Editing a nanobody against a DUF3024 protein

The target is a DUF3024 domain-containing protein from Desulfuromonadaceae, with this sequence: MALPELLKKSAEKLLTEFCSQREPCCEQNHTRLTFRIGGDRVTLIEERWAYLEQGRWLIQPMAQFRYNSGLVQWSLHYFNSSKKCWVFYLNVGPSLDLAKLLRHVDDDPLHMFWS

The binder is a 126-residue nanobody, which starts as: QVQLVESGGGLVQAGGSLRLSCAASGRTSSIWLYGWFRQAQGKEREFVATISDIVDATYYTNSVKGRFTISRDDATNTVYLQMNSLKPEDTAIYYCAAQEGRRWPVVNGPTGFKYWGQGTQVTVSS

Computed backbone of the complex, before any changes:
Amino acid sequence: MALPELLKKSAEKLLTEFCSQREPCCEQNHTRLTFRIGGDRVTLIEERWAYLEQGRWLIQPMAQFRYNSGLVQWSLHYFNSSKKCWVFYLNVGPSLDLAKLLRHVDDDPLHMFWS
Amino acid sequence: QVQLVESGGGLVQAGGSLRLSCAASGRTSSIWLYGWFRQAQGKEREFVATISDIVDATYYTNSVKGRFTISRDDATNTVYLQMNSLKPEDTAIYYCAAQEGRRWPVVNGPTGFKYWGQGTQVTVSS
């Protein structure tokens, strides 16, 4: 199920700002952030351009935000590498405020998101 | 323990289209990335496209952007490569490949891709 158009545009704006404020511009092999919107979810991805490794492009799942239209709220998920799946992040409950969930990812008090 | 079988290759005139299929079987739950690579005669195998359902992302080599589309059907565990506006330069053996989960997988090269299909020939005539 796709996000409503207004909500999609709001999420695009927030995530674009979030990712751009953390983009390295002048250093080798630095991690940058990108995002994808697919269906009812938004996925944050850490990307690394490893030019010293023959220009390889590497990725790592970081966070996923899922929208529940019935409850009109977002939930935050972290990636569990051993189970290879997204898991609901219990340290913050679902919220209609995507920016609030992004702040939790940025702060990362339990060290679940940032590599 | 993952088997990949490609199909859909053939001879086509420039400007034409082909759809490649890759049926995946076995222990596919551990796979994070599927991809298509190609090898022209006398050249090294090169990255064409990769797809990850984990992050809802697709990646393409520059020469195929806008012409090729990688997709995956989870119900049939099949990966596709829709190739449009084909050029003679696209002539190659096309390989399906799969990469198990790992930290920082490579998405634009063969590193980490453990499983490979037998290949299917695509020939684009002028």

The site lies mostly on the target's strands. It includes the stretch from G55 to P61, the aromatic residues F79 and W86, and basic residues such as R41, R56 and K84. The nanobody meets it with all three binding loops, CDR1, CDR2 and CDR3. Numbering runs sequentially along each chain, without an antibody scheme. All structures and binding changes here are computed predictions, not measurements.

The first round changes T to D at position 111, in CDR3, where threonine has no steady contact with the target. The prediction: a better binder. D111 forms a salt bridge with target R56, and this charge pairing probably explains the gain. The edit is carried forward.

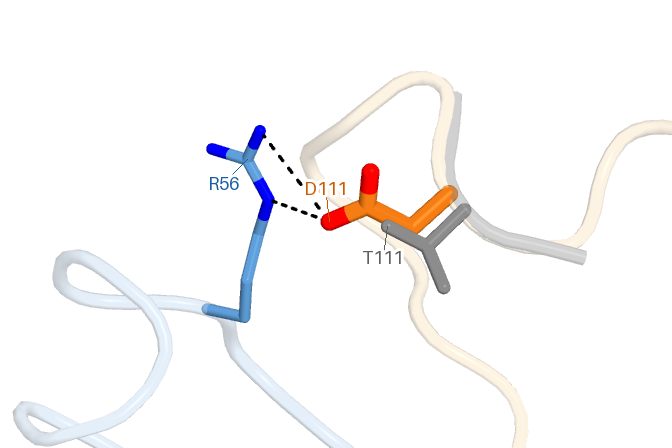
T to D at position 111 beside target R56, with the old side chain gray, the new one orange and the target blue. Here and below, any dashes link polar atoms that lie close in one sampled model; a bond that most other predictions lack is treated as absent in the text.

Round two changes W to Y at position 104, in CDR3. The tryptophan lies against target E46, E47, R48, L58, I59 and Q60. Predicted binding after the edit is sharply reduced, and W104 stays. The variant cannot be placed reliably, but tyrosine's smaller ring plausibly covers too little of this broad patch.

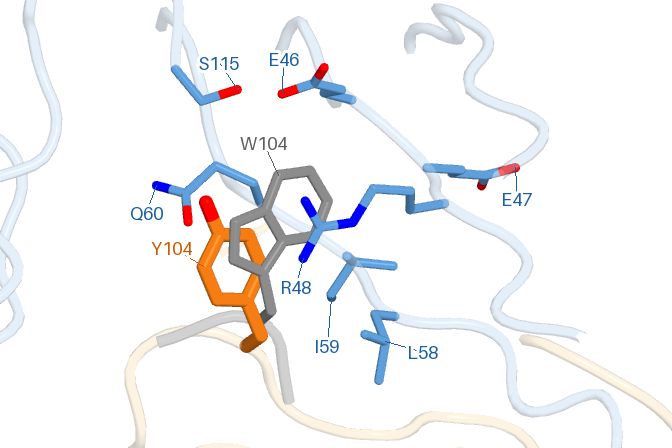
W to Y at position 104, among target E46 to R48 and L58 to Q60.

Round three changes I to K at position 54, in CDR2. The isoleucine touches target P61, F79 and K84, and its backbone hydrogen-bonds to W86. Placed in the best design so far, the edit shifts modelled binding very unfavorably and is dropped. No dependable structure emerges. A long, positive side chain may be unwelcome so near target K84.

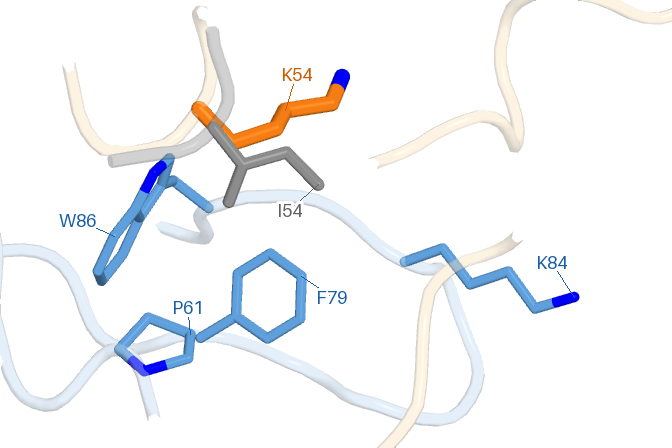
I to K at position 54, with target P61, F79, K84 and W86.

Round four combines S to D at position 30 and I to S at position 31, in CDR1, with R to Y at position 103, in CDR3. S30 grazes target K84, the backbone of I31 hydrogen-bonds to that lysine, and R103 brushes target Q60 and S115. Given these edits, predicted binding drops steeply, and none is kept. The placement is uncertain, and the light original contacts do not explain so large a loss.

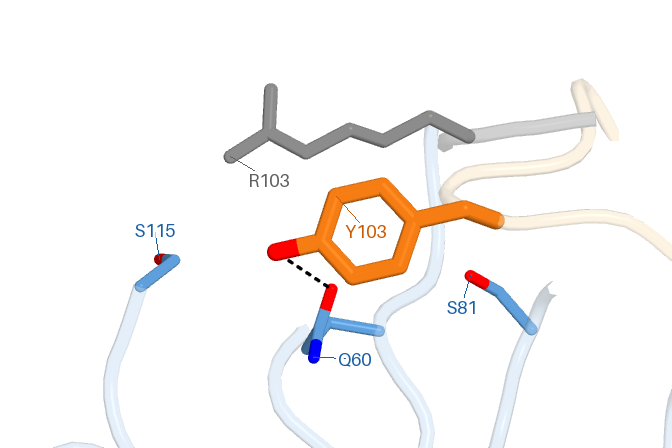
R to Y at position 103, with target Q60, S81 and S115.

Round five changes P to Y at position 105, in CDR3. The proline rests on target I59, and their backbones share a hydrogen bond. Predicted affinity stays about the same, so proline remains. Tyrosine loses the packing but keeps the backbone bond, which suggests that this position has some freedom in its side chain.

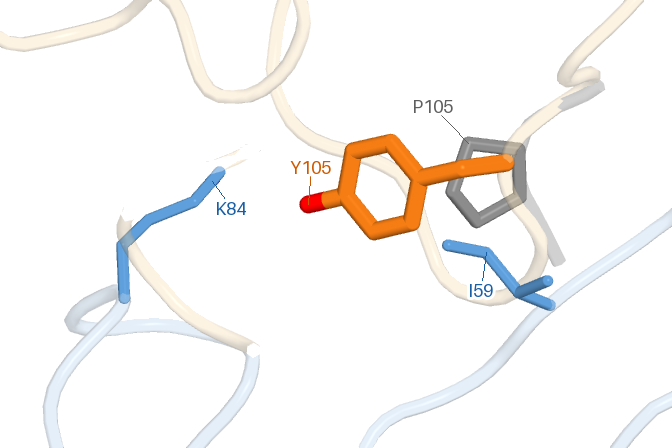
P to Y at position 105, with target I59 and K84.

Round six combines I to V at position 54, V to P at position 55 and P to Y at position 105. I54 sits by target F79, V55 covers target T43, I45 and P61, and P105 pairs with target I59. Expected affinity stands far below that of the best design so far, and the set is discarded. There is no trustworthy structure. Since Y105 alone is about neutral, suspicion falls on the CDR2 edits, where proline could distort the backbone.

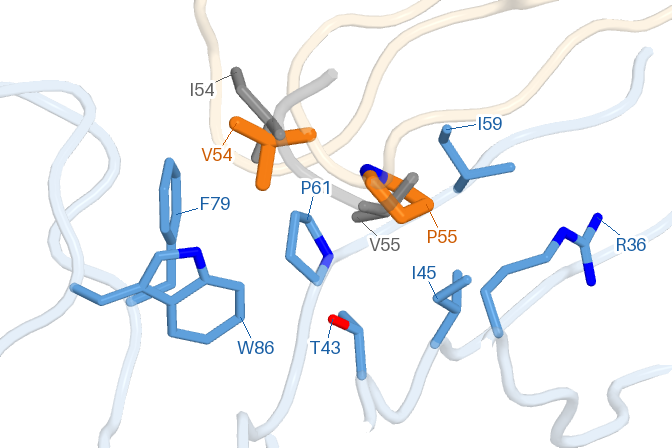
I to V at position 54 and V to P at position 55, near target T43, I45, P61 and F79.

Round seven combines I to F at position 54, R to Y at position 103 and N to M at position 108. I54 lies against target F79, and R103 skims target Q60. N108, in CDR3, hydrogen-bonds to the target backbone at G55 and W57. The prediction: a far worse binder, which is set aside. Its binding geometry is unresolved. Methionine cannot reproduce asparagine's hydrogen bonds, and phenylalanine may crowd its neighbors, but neither effect is isolated.

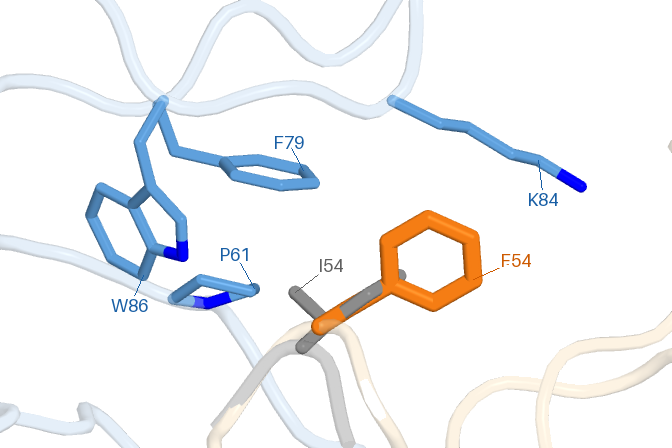
I to F at position 54, with target P61, F79, K84 and W86.

Round eight changes I to T at position 54, replacing the side chain that touches target P61, F79 and K84. Binding after the edit is predicted to be reduced, so isoleucine stays. Threonine keeps the contact with F79 and the backbone bond to target W86 but no longer touches P61 or K84, while the binder's W32 loses target S81 and K84. It seems to give up packing without gaining a hydrogen bond in return.

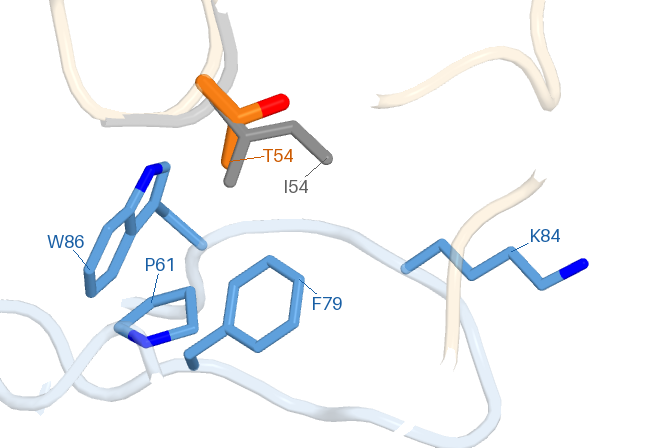
I to T at position 54, with target P61, F79, K84 and W86.

Round nine combines A to N at position 57, Y to E at position 59 and D to E at position 111. In CDR2, A57 touches target R36 and Y59 lies on target W57 and I59, while D111 pairs with target R56. Together the edits shift computed binding very unfavorably and are not kept. No reliable arrangement is found. Putting glutamate against a hydrophobic patch is one possible cause, though any of the edits could contribute.

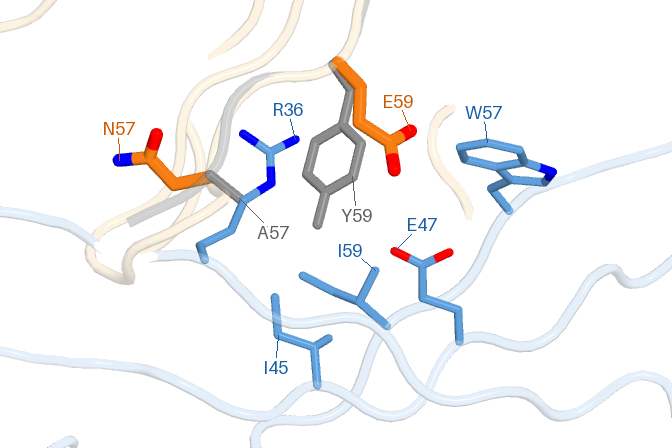
Y to E at position 59 and A to N at position 57, laid onto the earlier design's pose near target R36, W57 and I59.

Round ten changes W to I at position 104, where tryptophan spans target E46 to R48 and L58 to Q60. Modelled binding drops heavily, and W104 again stays. As with tyrosine, the complex is poorly defined. Neither an aromatic ring nor hydrophobicity alone appears sufficient, so tryptophan's large, flat shape is probably what counts.

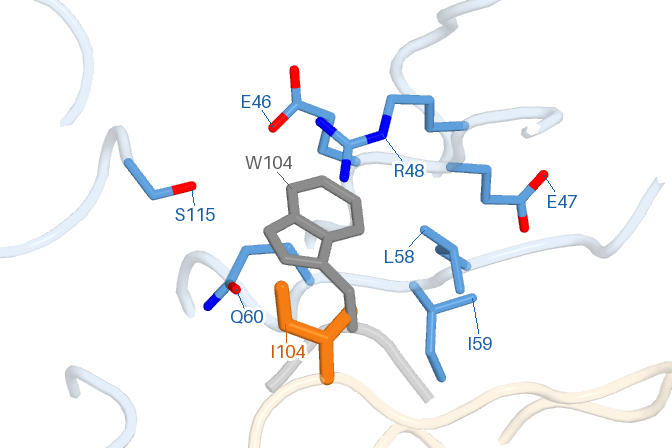
W to I at position 104, among target E46 to R48 and L58 to Q60.

Round eleven changes V to I at position 107, in CDR3. The valine pairs backbone to backbone with target W57 and packs against W57 and I59. Predicted affinity goes up, and the edit is carried forward. Isoleucine has the same partners, and the binder's D56 loses its salt bridge to target R41, so the contacts do not explain the gain. The extra carbon may simply fit more snugly.

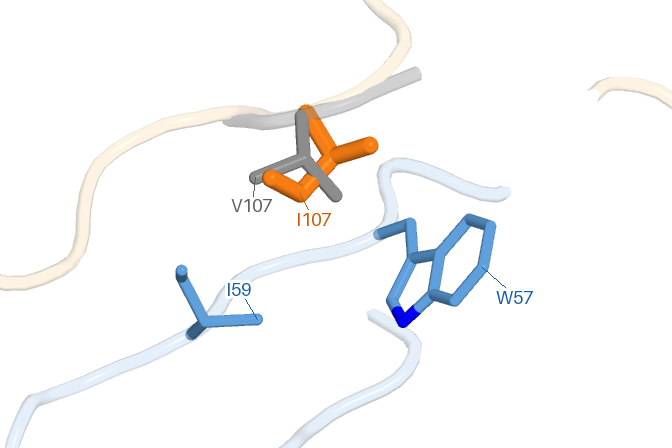
V to I at position 107, with target W57 and I59.

Round twelve changes G to A at position 101, a CDR3 residue with no lasting target contact. Computed affinity stands below that of the best design so far, so glycine remains. Alanine reaches target K84, but the binder's W104 loses target E47. Perhaps the loop needs glycine's flexibility to seat itself.

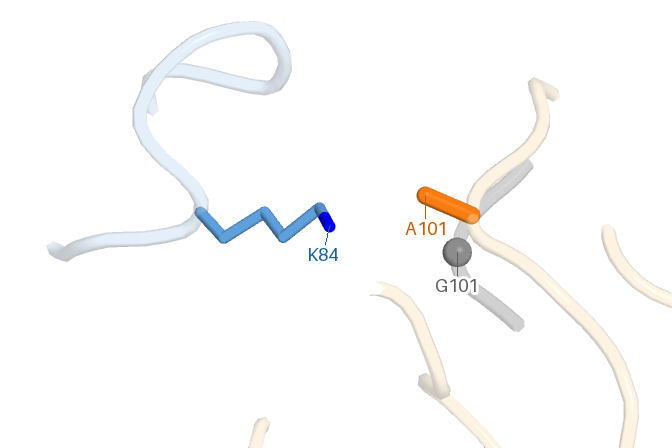
G to A at position 101, beside target K84.

Round thirteen combines I to N at position 54, P to L at position 105 and F to Y at position 113. At this stage I54 contacts target F79 and W86, P105 pairs with target I59, and the binder's F113, in CDR3, has no steady partner on the target. The prediction: a better binder, and all three edits are carried forward. N54 makes backbone hydrogen bonds to target Q64 as well as W86. L105 keeps its hold on target I59 and reaches P61, while Y113 stays out of contact. The binder's W32 gains target P61, C85 and a hydrogen bond to the K84 backbone, though a few contacts elsewhere lapse. The new bonds and packing may supply the compensation that T54 lacks, but no single edit can take the credit.

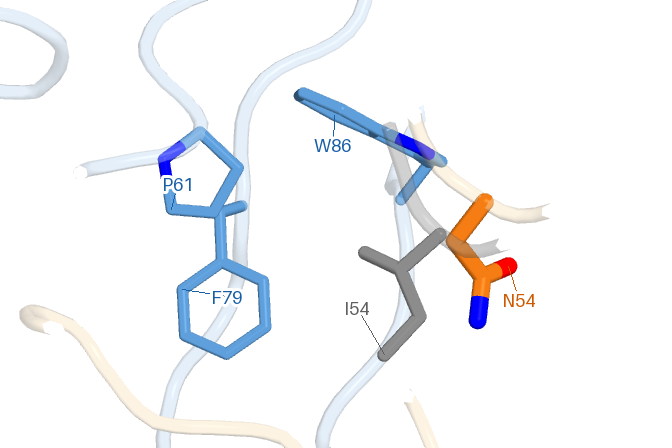
I to N at position 54, with target P61, F79 and W86.

Round fourteen combines D to T at position 56, G to W at position 101 and N to M at position 108. D56, in CDR2, touches target G38 and once more forms a salt bridge with R41. G101 grazes target F79 and K84, and N108 bonds to the target backbone. Predicted binding after these edits is greatly reduced, and they are dropped. With no dependable structure, the lost charge, the added bulk and the lost hydrogen bonds all remain possible causes.

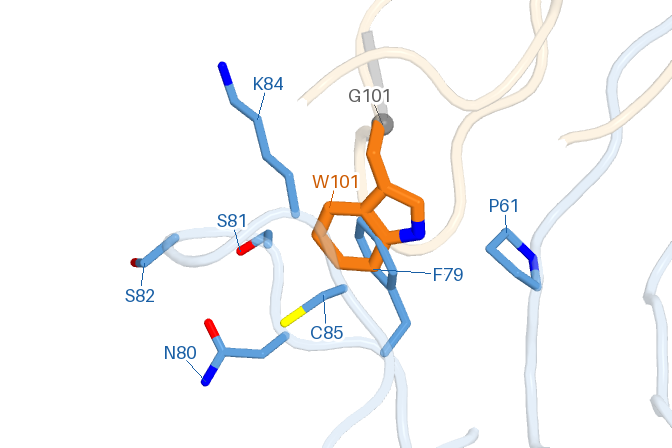
G to W at position 101, laid onto the earlier design's pose near target P61, F79 and K84.

Round fifteen combines R to V at position 102, L to V at position 105 and I to Y at position 107, all in CDR3. R102 lightly touches target P61 and F79, while L105 and I107 lie along target W57, I59 and P61. Placed in the best design so far, the edits shift expected binding very unfavorably and are discarded. The variant has no clear placement. Tyrosine may be too bulky at 107, but it is not tested alone.

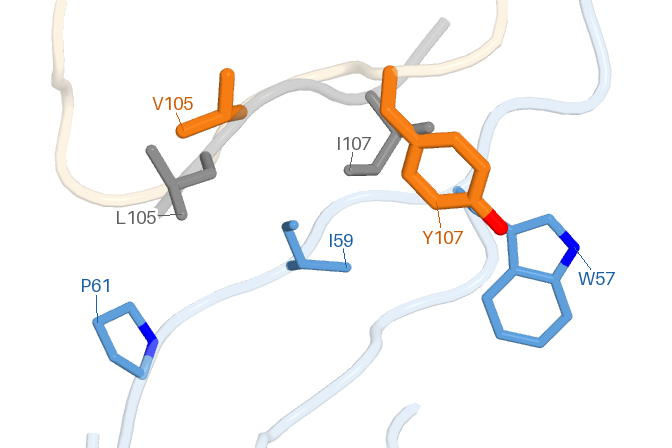
L to V at position 105 and I to Y at position 107, with target W57, I59 and P61.

Round sixteen changes Y to F at position 59, where tyrosine rests on target W57 and I59. Predicted binding stays roughly level, and tyrosine is retained. Phenylalanine makes the same contacts, suggesting that the ring does the work and the hydroxyl adds little.

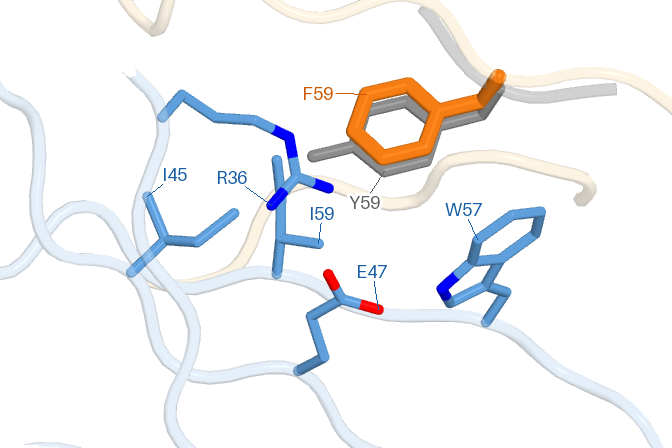
Y to F at position 59, with target R36, I45, E47, W57 and I59.

The best design overall comes from round thirteen and is predicted to bind far better than the start. It carries the new residues N54, L105, I107, D111 and Y113: QVQLVESGGGLVQAGGSLRLSCAASGRTSSIWLYGWFRQAQGKEREFVATISDNVDATYYTNSVKGRFTISRDDATNTVYLQMNSLKPEDTAIYYCAAQEGRRWLVINGPDGYKYWGQGTQVTVSS

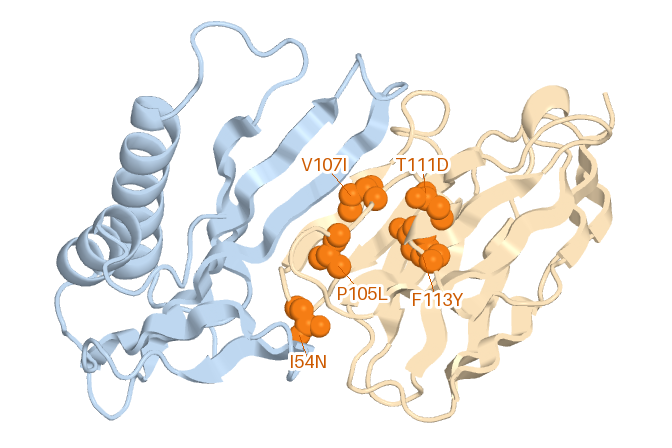
The final complex, with the target pale blue, the binder pale orange and the side chains that differ from the start as orange spheres.

The predictions favor a binder whose CDR3 pairs its backbone with the target strand at W57 and I59. Along that loop they favor tryptophan at 104, isoleucine over valine at 107, and aspartate at 111 facing target R56. Position 105 accepts several side chains, with leucine in the best design. N108 supplies hydrogen bonds to the target backbone, though its value is never isolated.

In the binder's other loops, the favored design sets W32 against the target's F79 and K84 region, V55 on target T43 and I45, D56 opposite target R41, and an aromatic ring at 59. Position 54 takes isoleucine, or asparagine in the company of L105 and Y113. The predictions argue against lysine or threonine at 54, a smaller side chain at 104, and even a methyl group added to the glycine at 101.